Researcher: The target is the co-chaperone DjlA N-terminal domain-containing protein from Burkholderiales.

Target sequence: MRSYPANSPQAAARIVALTVVADGDIGDAETQWLDRLAVHEQLGLARHELHALLDIFCEDLLSSGQLKWADACPVDERTLAELMGEIQDPALRRKLLRLCVELAEVDARVDEGESIVLVAAVEHWGLHHEMFRPSSRN

Starting antibody Fv, each chain numbered sequentially: VH: EVQLVQSGAEVKKPGASVKVSCKASGYTLTDYRMHWVRQAPGQGLEWIGGIYPGDGETIYRRKFQGRVTMTADTSTSTVYMELSSLRSEDTAVYYCARSQRVQFDYWGQGTLVTVSS VL: DVQVTQSPSSLSASVGDRVTITCRSSQSPAQLNGIDFFSWYLHKPGKAPQLLIYEASKRASGVPDRFSGSGSGTDFTLTISSLQPEDFATYYCMQSNNNQYTFGQGTKVEIK

Predicted complex (target, then binder):
């Protein structure tokens, strides 16, 4: 699995990508929510850079054979820990969690109670999505 | 518009090497993997390998491991495939293809490589 | 290694015919969240291959509605509902598993 510098926009984008890929449907409708919510701007990326990071992440997962077929989680536990561990800044962790909650709310395919990323945030960041107030700004 | 433009046809002797180029336009080279696929006369499509130009990571079909090298030059938006120790069986049309989620969405026009004594 | 067997290897058909091509793999293709990453390509002599179907069943941009893909597991099907003159070509399926990309051997569709 590729690695990126800790707290980089690329590392952050993979947390968002994991939500789209693992918890949602990776179709065109799903990626339109990324555009509508201007996720790329919130991460300090150009639009095409965010979509490229999503595509490369998906390709790495699909081509490596890392996944168990029909599993709920698209990455193994070690890879999940590595992805979550690339985000160390507390403010960025909260920002990403809010983004993933917002994506879960607008994407009917994502179940907040069963979200792999939201569960991983509890285990790896010590953050529970229910502890967050909805922000007037996302 | 996305375009992949390949270098021209080559004629080589057995034992030589060939280096085929693929110049990309209409997108940022480092956003996608690039693959190479060939078709020998009378045969089907055969995947050779791929490269991610962003970090130079390569994957090769096992039968080509040790004979193929793929490189990228991001400053010229160009990917290269070099095949060494050529044999007559390597006579084929060689294509570059961009992948998106492991599916080849854009293809180059093809480069005929002829290996003959 | 994954083996992908495409059938038939060739067929003859008339304009307007329904054509069905199958691919059978020794292992399932890469799958993510219920989506099979299995694709179909059209190839004419002297032209580059062209993506027709991606994610097993989705038509690529500009591909006519007469082309459809279906299947799951190890068995996948390309259907052309009403063959047109421009559809006489060789068709290939392709899948990825374990960092290897495997094409079927091809199906040549010829005019009767």
């Amino acid at each position: 699995m590729r690695s990126y510098p800790a707290n980089s926009p690329q590392a952050a984008a993979r947390i968002v990508a994991l939500t789209v890929v693992a918890d949602g449907d990776i179709g065109d409708a799903e990626t339109q929510w990324l555009d509508r919510l201007a996720v790329h701007e919130q991460l300090g990326l150009a639009r095409h850079e965010l979509h490229a990071l999503l595509d490369i992440f998906c390709e790495d997962l699909l081509s490596s054979g890392q996944l168990k077929w029909a599993d709920a989680c698209p990455v193994d536990e070690r890879t999940l820990a590595e992805l979550m561990g690339e985000i160390q800044d507390p403010a960025l962790r909260r920002k990403l969690l809010r983004l993933c909650v917002e994506l879960a709310e607008v994407d009917a395919r994502v179940d907040e109670g069963e979200s792999i990323v939201l569960v991983a945030a509890v285990e790896h960041w010590g953050l529970h999505h229910e502890m967050f107030r909805p922000s007037s700004r996302n | 518009e996305v375009q992949l433009v390949q270098s021209g046809a080559e004629v080589k002797k057995p034992g030589a090497s060939v280096k085929v180029s693929c110049k990309a336009s209409g997108y940022t080279l480092t956003d996608y993997r690039m693959h190479w696929v060939r078709q020998a006369p009378g045969q089907g499509l055969e995947w050779i390998g791929g490269i991610y130009p962003g970090d130079g990571e390569t994957i090769y079909r096992r039968k080509f491991q040790g004979r193929v090298t793929m490189t990228a030059d991001t400053s010229t938006s160009t990917v290269y495939m070099e095949l060494s120790s050529l044999r007559s069986e390597d006579t084929a049309v060689y294509y570059c293809a961009r992948s998106q989620r492991v599916q080849f969405d854009y293809w180059g026009q093809g480069t005929l490589v002829t290996v003959s004594s | 290694d994954v083996q992908v067997t495409q059938s038939p290897s060739s067929l003859s058909a008339s304009v307007g015919d329904r054509v069905t091509i199958t691919c059978r793999s020794s292992q399932s293709p890469a799958q993510l969240n219920g989506i099979d990453f299995f694709s179909w390509y059209l190839h004419k002599p002297g032209k580059a291959p062209q993506l027709l179907i991606y994610e097993a069943s989705k038509r690529a941009s500009g591909v006519p509605d007469r082309f459809s893909g279906s299947g799951s597991g190890t068995d996948f099907t390309l259907t052309i509902s009403s063959l047109q003159p421009e559809d006489f070509a060789t068709y290939y399926c392709m899948q990825s598993n374990n960092n290897q990309y495997t094409f079927g051997q091809g199906t040549k569709v010829e005019i009767k």

Modeller: Every structure and outcome here is a computed prediction, unconfirmed by experiment.

Researcher: Heavy-chain Asp31 rests against target Ala52, and heavy-chain His35 grazes target Glu59. Is Asp31Ser/His35Asn tolerated without loss of affinity?

Modeller: No, predicted affinity drops sharply, and no reliable binding arrangement emerges. Those modest contacts hardly explain such a loss, and either mutation could be responsible.

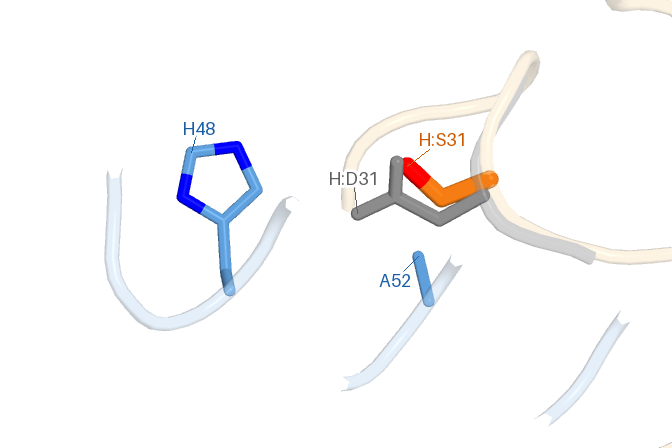
Heavy-chain Asp31Ser overlaid on the starting pose, with the old side chain gray, the new one orange, and target His48 and Ala52 blue. These views use one predicted model apiece and draw its polar contacts as dashes; some don't hold up in repeat predictions, and the text doesn't count them.

Researcher: Heavy-chain Arg101 forms a salt bridge with target Asp55, contacts Ile26 and Cys58, and hydrogen-bonds to the Ile26 backbone. Light-chain Asn33 hydrogen-bonds to the target's Gly24 backbone. Would you expect Arg101Asp/Asn33Gly to help engagement?

Modeller: No, it should hinder engagement, and the pose becomes uncertain. Placing a carboxylate near target Asp55 probably turns attraction into repulsion, though the glycine may also contribute.

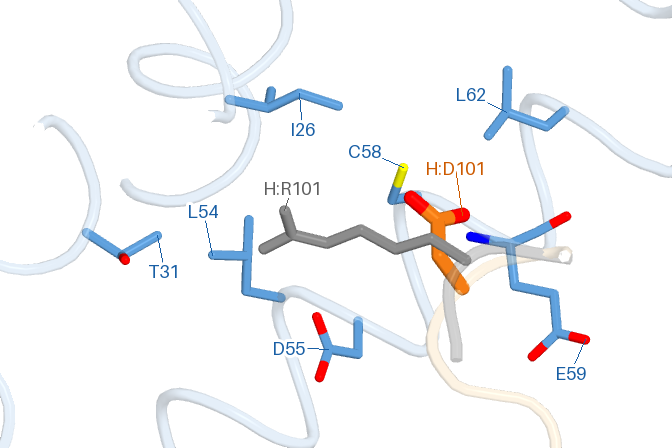
Heavy-chain Arg101Asp overlaid on the starting pose, with target Ile26, Asp55 and Cys58.

Researcher: Light-chain Gln31 only brushes target Leu62, Leu67 and Ala70. Does Gln31Leu strengthen or weaken the complex?

Modeller: It strengthens the predicted complex and becomes the baseline. The leucine merely skims target Leu67, while heavy-chain Arg101 gains contact with target Leu62, and heavy-chain Asp55 and Glu57 settle against target Arg2. Light-chain Asn33 loses its hydrogen bond. Leucine may suit these nonpolar surroundings, but the benefit looks largely indirect.

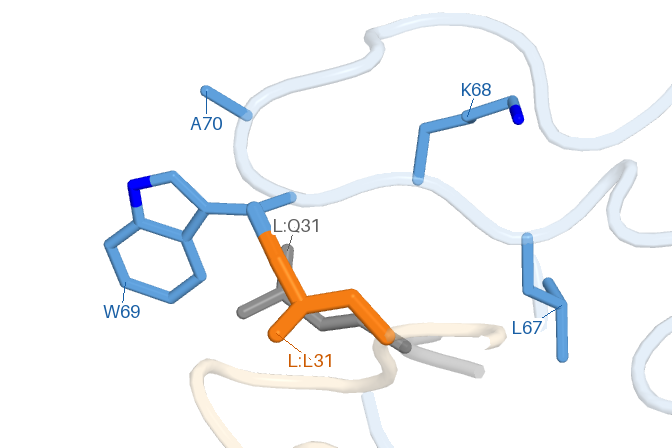
Light-chain Gln31Leu with target Leu67, Lys68, Trp69 and Ala70.

Researcher: Light-chain Leu32 now lies against target Gly24 and Asp25. Is it true that Leu32Ile would impair recognition?

Modeller: True, predicted recognition is badly impaired, with no dependable pose. Isoleucine branches closer to the backbone, which may fit poorly against this target loop.

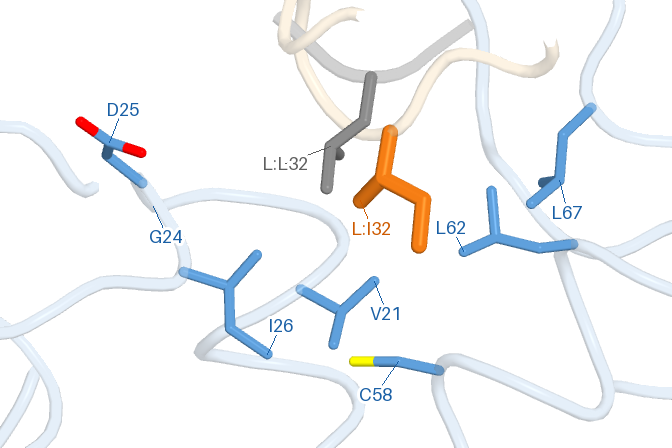
Light-chain Leu32Ile with target Val21, Gly24 and Asp25.

Researcher: Heavy-chain Gln100 scarcely reaches target Glu59, and light-chain Phe37 sits against target Leu62. Is Gln100Arg/Phe37Ser tolerated without losing affinity?

Modeller: No, much of the predicted affinity is lost, and the binder cannot be placed reliably. Removing the aromatic ring from a hydrophobic contact is a plausible cause, but this pair cannot separate the two mutations.

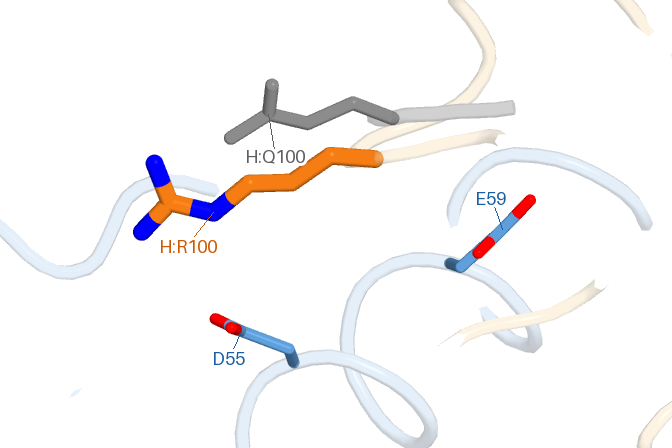
Heavy-chain Gln100Arg with target Asp55 and Glu59.

Researcher: Light-chain Asn98 shares a backbone-to-backbone hydrogen bond with target Ser64. Should Asn98Ser help the binder engage?

Modeller: No, it should hinder engagement severely, leaving the pose unresolved. Serine could make the same backbone bond, so that contact does not explain the loss. Perhaps asparagine supports the shape of CDR-L3.

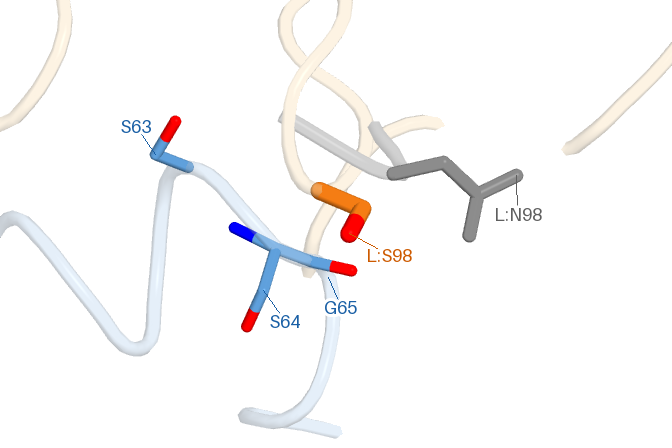
Light-chain Asn98Ser overlaid on the baseline pose, with target Ser63, Ser64 and Gly65.

Researcher: Light-chain Ser96 grazes target Leu62 and Ser63, as heavy-chain Gln100 does target Glu59. Does Gln100Arg/Ser96Tyr strengthen or weaken the complex?

Modeller: Neither, in the prediction, so the baseline stays. The pose shifts, the arginine pairs with target Asp55, and the tyrosine meets target Leu62 and hydrogen-bonds to Ser63. Losses elsewhere, including heavy-chain Arg33's bond to that serine, may offset these gains. Since the arginine is accommodated here, light-chain Phe37Ser looks the likelier culprit earlier.

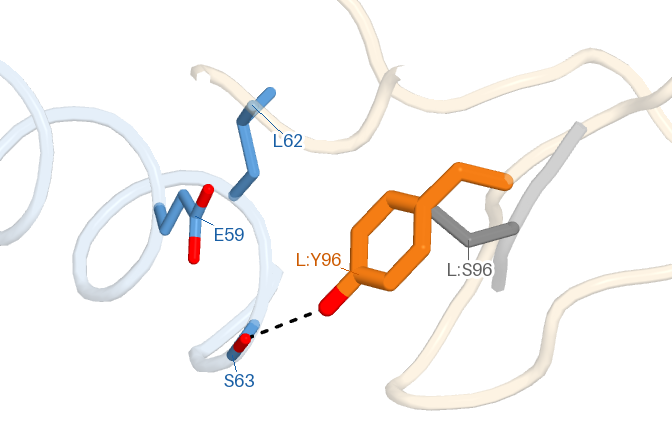
Light-chain Ser96Tyr with target Glu59, Leu62 and Ser63, the baseline overlaid on the variant's pose.

Researcher: In this baseline, heavy-chain Arg101 forms a salt bridge with target Asp25, contacts Cys58 and Leu62, and bonds through its backbone to Glu59. Would Arg101Phe impair recognition?

Modeller: Yes, modelled recognition suffers greatly, and no credible pose remains. The ring offers bulk for packing but presumably cannot replace the positive charge.

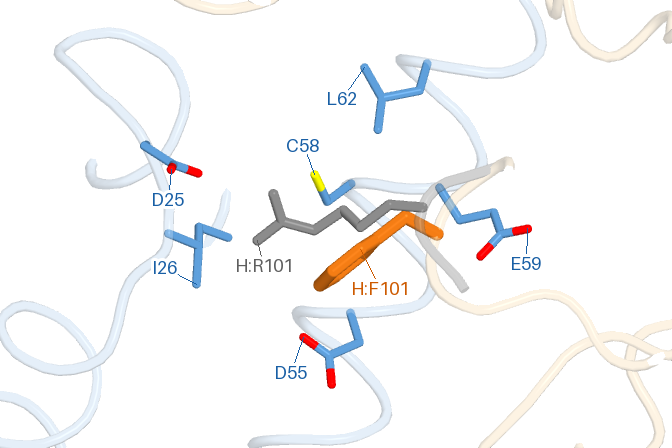
Heavy-chain Arg101Phe overlaid on the baseline pose, with target Asp25, Cys58 and Leu62.

Researcher: Is heavy-chain Arg101Ile, a smaller hydrophobic replacement at the same contacts, tolerated?

Modeller: No, computed affinity falls steeply, with no clear placement. Isoleucine probably lacks both the reach and the charge to engage target Asp25.

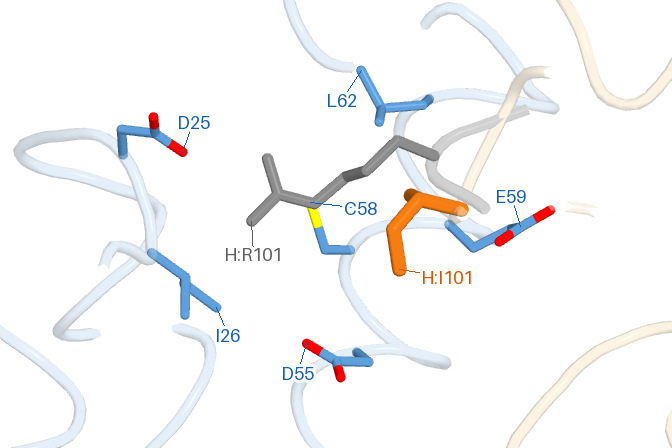
Heavy-chain Arg101Ile overlaid on the baseline pose, with target Asp25, Asp55 and Cys58.

Researcher: Would you expect heavy-chain Arg101Leu, branching farther from the backbone, to help there?

Modeller: No, it should greatly hinder engagement, and the pose is again uncertain. Three hydrophobic shapes faring alike suggests that packing alone is insufficient.

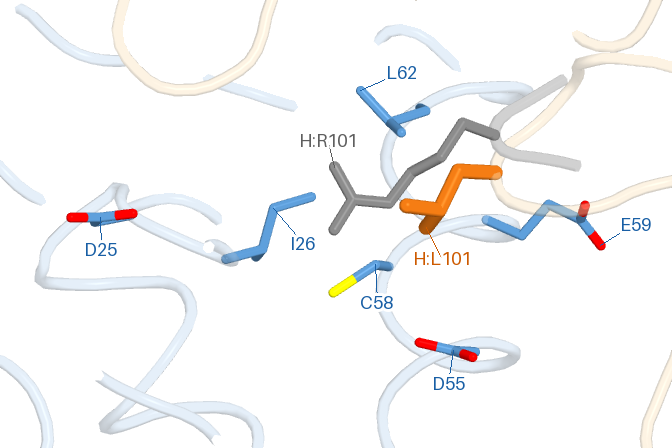
Heavy-chain Arg101Leu with target Asp25, Cys58 and Leu62.

Researcher: Light-chain Asn33 now only brushes target Asp25 and Arg109. Does Asn33Met strengthen or weaken the complex?

Modeller: It weakens the modelled complex drastically, leaving no trustworthy pose. Such faint contacts do not explain that, though a short polar residue may suit this loop better.

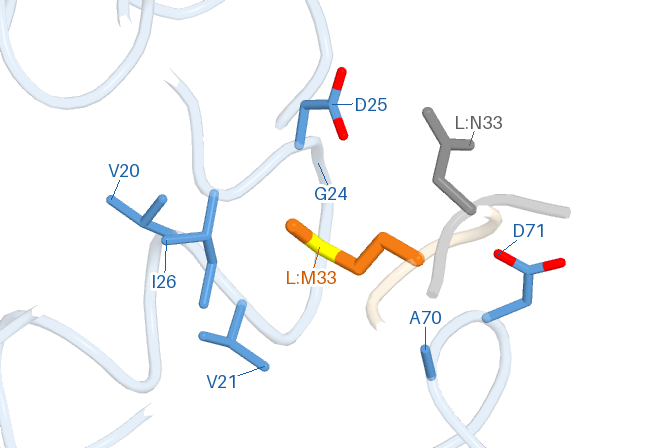
Light-chain Asn33Met with target Val21, Gly24 and Asp25.

Researcher: Heavy-chain Tyr52 leans on target Arg2 and Ile56, while heavy-chain Gln100 still skims target Glu59. True or false: Tyr52Asp/Gln100Arg would impair recognition?

Modeller: False; predicted recognition improves, and both mutations join the baseline. In a shifted pose, the new aspartate forms a salt bridge with target Arg2, which heavy-chain Asp55 releases, and the new arginine forms one with target Asp55. Matching these charges probably outweighs bringing the aspartate near target Asp60.

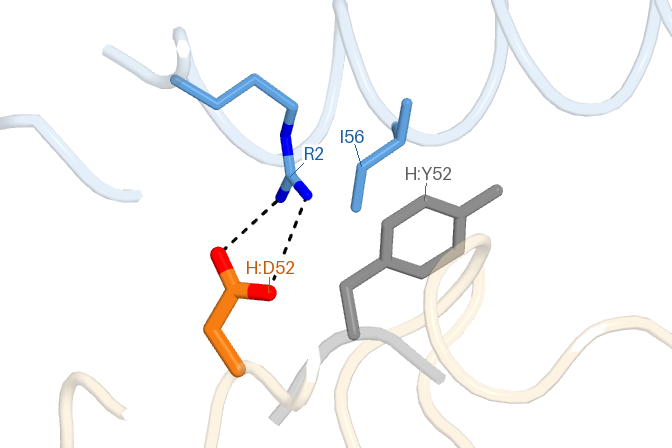
Heavy-chain Tyr52Asp with target Arg2 and Ile56.

Researcher: Heavy-chain Arg33 pairs with target Asp60 and hydrogen-bonds to Ser63 and the Glu59 backbone, but sits near the target's positive Arg2. Is Arg33Gln tolerated without loss of affinity?

Modeller: No, a large loss is predicted, with no settled pose. Arginine's network along the acidic helix apparently matters more than any repulsion from target Arg2.

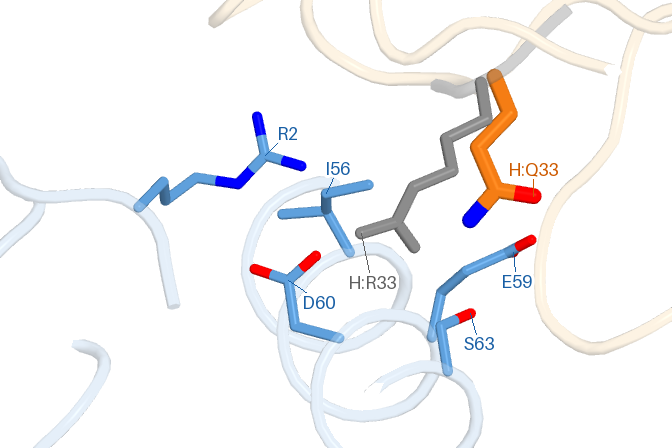
Heavy-chain Arg33Gln overlaid on the baseline pose, with target Arg2, Glu59, Asp60 and Ser63.

Researcher: Heavy-chain Arg101 now bridges target Asp25 and Asp55 and bonds to the Ile26 backbone. Would you expect Arg101Gln to help engagement?

Modeller: No, it should hinder it severely, and no convincing arrangement appears. Glutamine can donate hydrogen bonds but is shorter and neutral, again pointing to charge and reach.

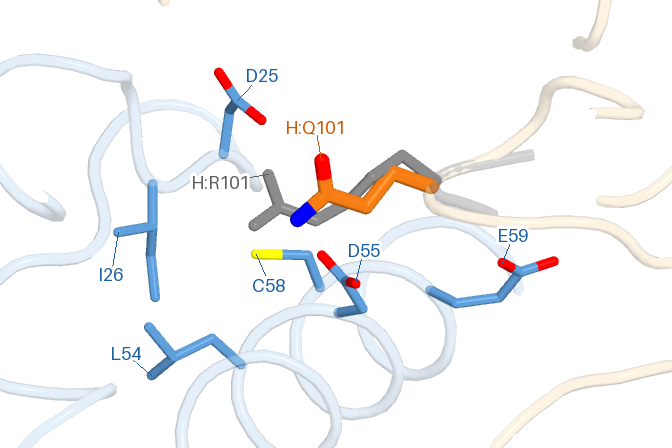
Heavy-chain Arg101Gln overlaid on the baseline pose, with target Asp25, Ile26 and Asp55.

Researcher: Light-chain Ser96 has no consistent target contact in this baseline. Does Ser96Tyr alone strengthen or weaken the complex?

Modeller: It is predicted to strengthen it, and is carried forward. The tyrosine only grazes target Leu62 and Ser63, but heavy-chain Arg33 trades some contacts for a salt bridge with target Glu59 and packing against Ile56. The ring may help by adjusting the neighbouring fit.

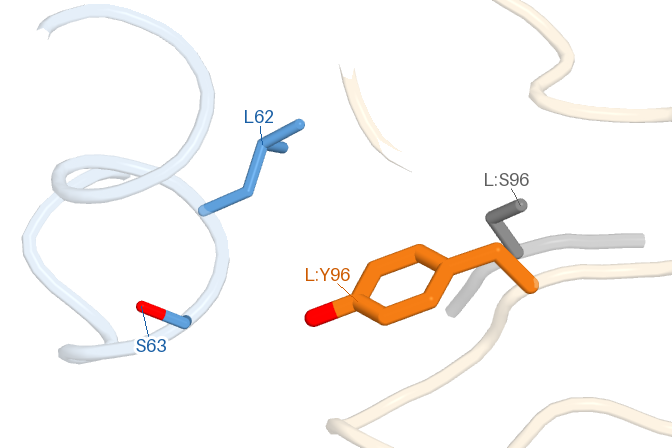
Light-chain Ser96Tyr with target Leu62 and Ser63.

Researcher: Light-chain Asn99 rests on target Ser63 and hydrogen-bonds to its backbone. Is it true that Asn99Arg would impair recognition?

Modeller: True, predicted recognition declines. Arginine touches target Ser63 and Gly65 but loses the hydrogen bond, and heavy-chain Asp31 and Tyr32 leave target Ala52. The compact amide seems better suited to bonding here.

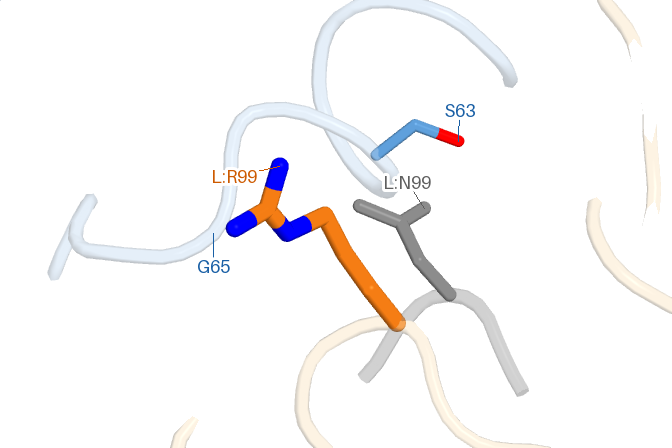
Light-chain Asn99Arg with target Ser63 and Gly65.

Researcher: Heavy-chain Ser99 hydrogen-bonds to target Glu59. Is Ser99Gly tolerated with affinity intact?

Modeller: No, predicted affinity falls. Glycine hardly reaches that glutamate, and the missing hydroxyl probably costs more than light-chain Asn33 gains from a new bond to the target's Asp23 backbone.

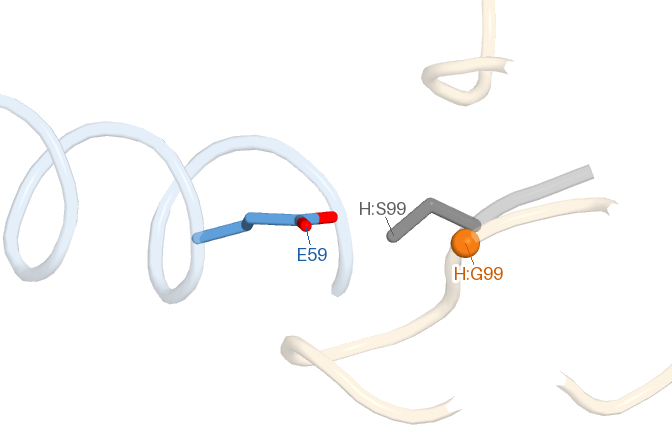
Heavy-chain Ser99Gly with target Glu59.

Researcher: Which variant ranks highest overall?

Modeller: The one combining heavy-chain Tyr52Asp/Gln100Arg with light-chain Gln31Leu/Ser96Tyr. It has a confidently modelled interface and is predicted to bind far better than the start.

Its sequence: VH: EVQLVQSGAEVKKPGASVKVSCKASGYTLTDYRMHWVRQAPGQGLEWIGGIDPGDGETIYRRKFQGRVTMTADTSTSTVYMELSSLRSEDTAVYYCARSRRVQFDYWGQGTLVTVSS VL: DVQVTQSPSSLSASVGDRVTITCRSSQSPALLNGIDFFSWYLHKPGKAPQLLIYEASKRASGVPDRFSGSGSGTDFTLTISSLQPEDFATYYCMQYNNNQYTFGQGTKVEIK

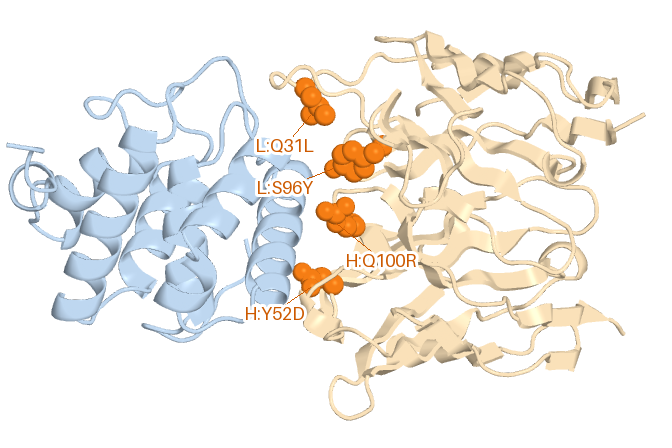
The final complex, with the target pale blue, the binder pale orange and the side chains that differ from the start as orange spheres.

Researcher: What does this target want from a binder?

Modeller: The predictions favor long, positive side chains facing its acidic surface: heavy-chain Arg33 at target Glu59 and Asp60, heavy-chain Arg100 at target Asp55, and heavy-chain Arg101 between target Asp25 and Asp55. They also favor an acid at heavy-chain position 52, facing target Arg2. That aspartate is all that separates the best design from the variant that merely matched its baseline.

Small polar residues supply hydrogen bonds, from heavy-chain Ser99 to target Glu59 and from light-chain Asn99 to target Ser63. Heavy-chain Val102 and light-chain Phe37 give target Leu62 nonpolar cover, while light-chain Leu31 and Tyr96 seem to help indirectly.

The predictions argue against removing the charge at heavy-chain positions 33 and 101 or giving up those hydrogen bonds. They also favor keeping light-chain Leu32, Asn33 and Asn98, where modest contacts conceal a strong sensitivity to mutation.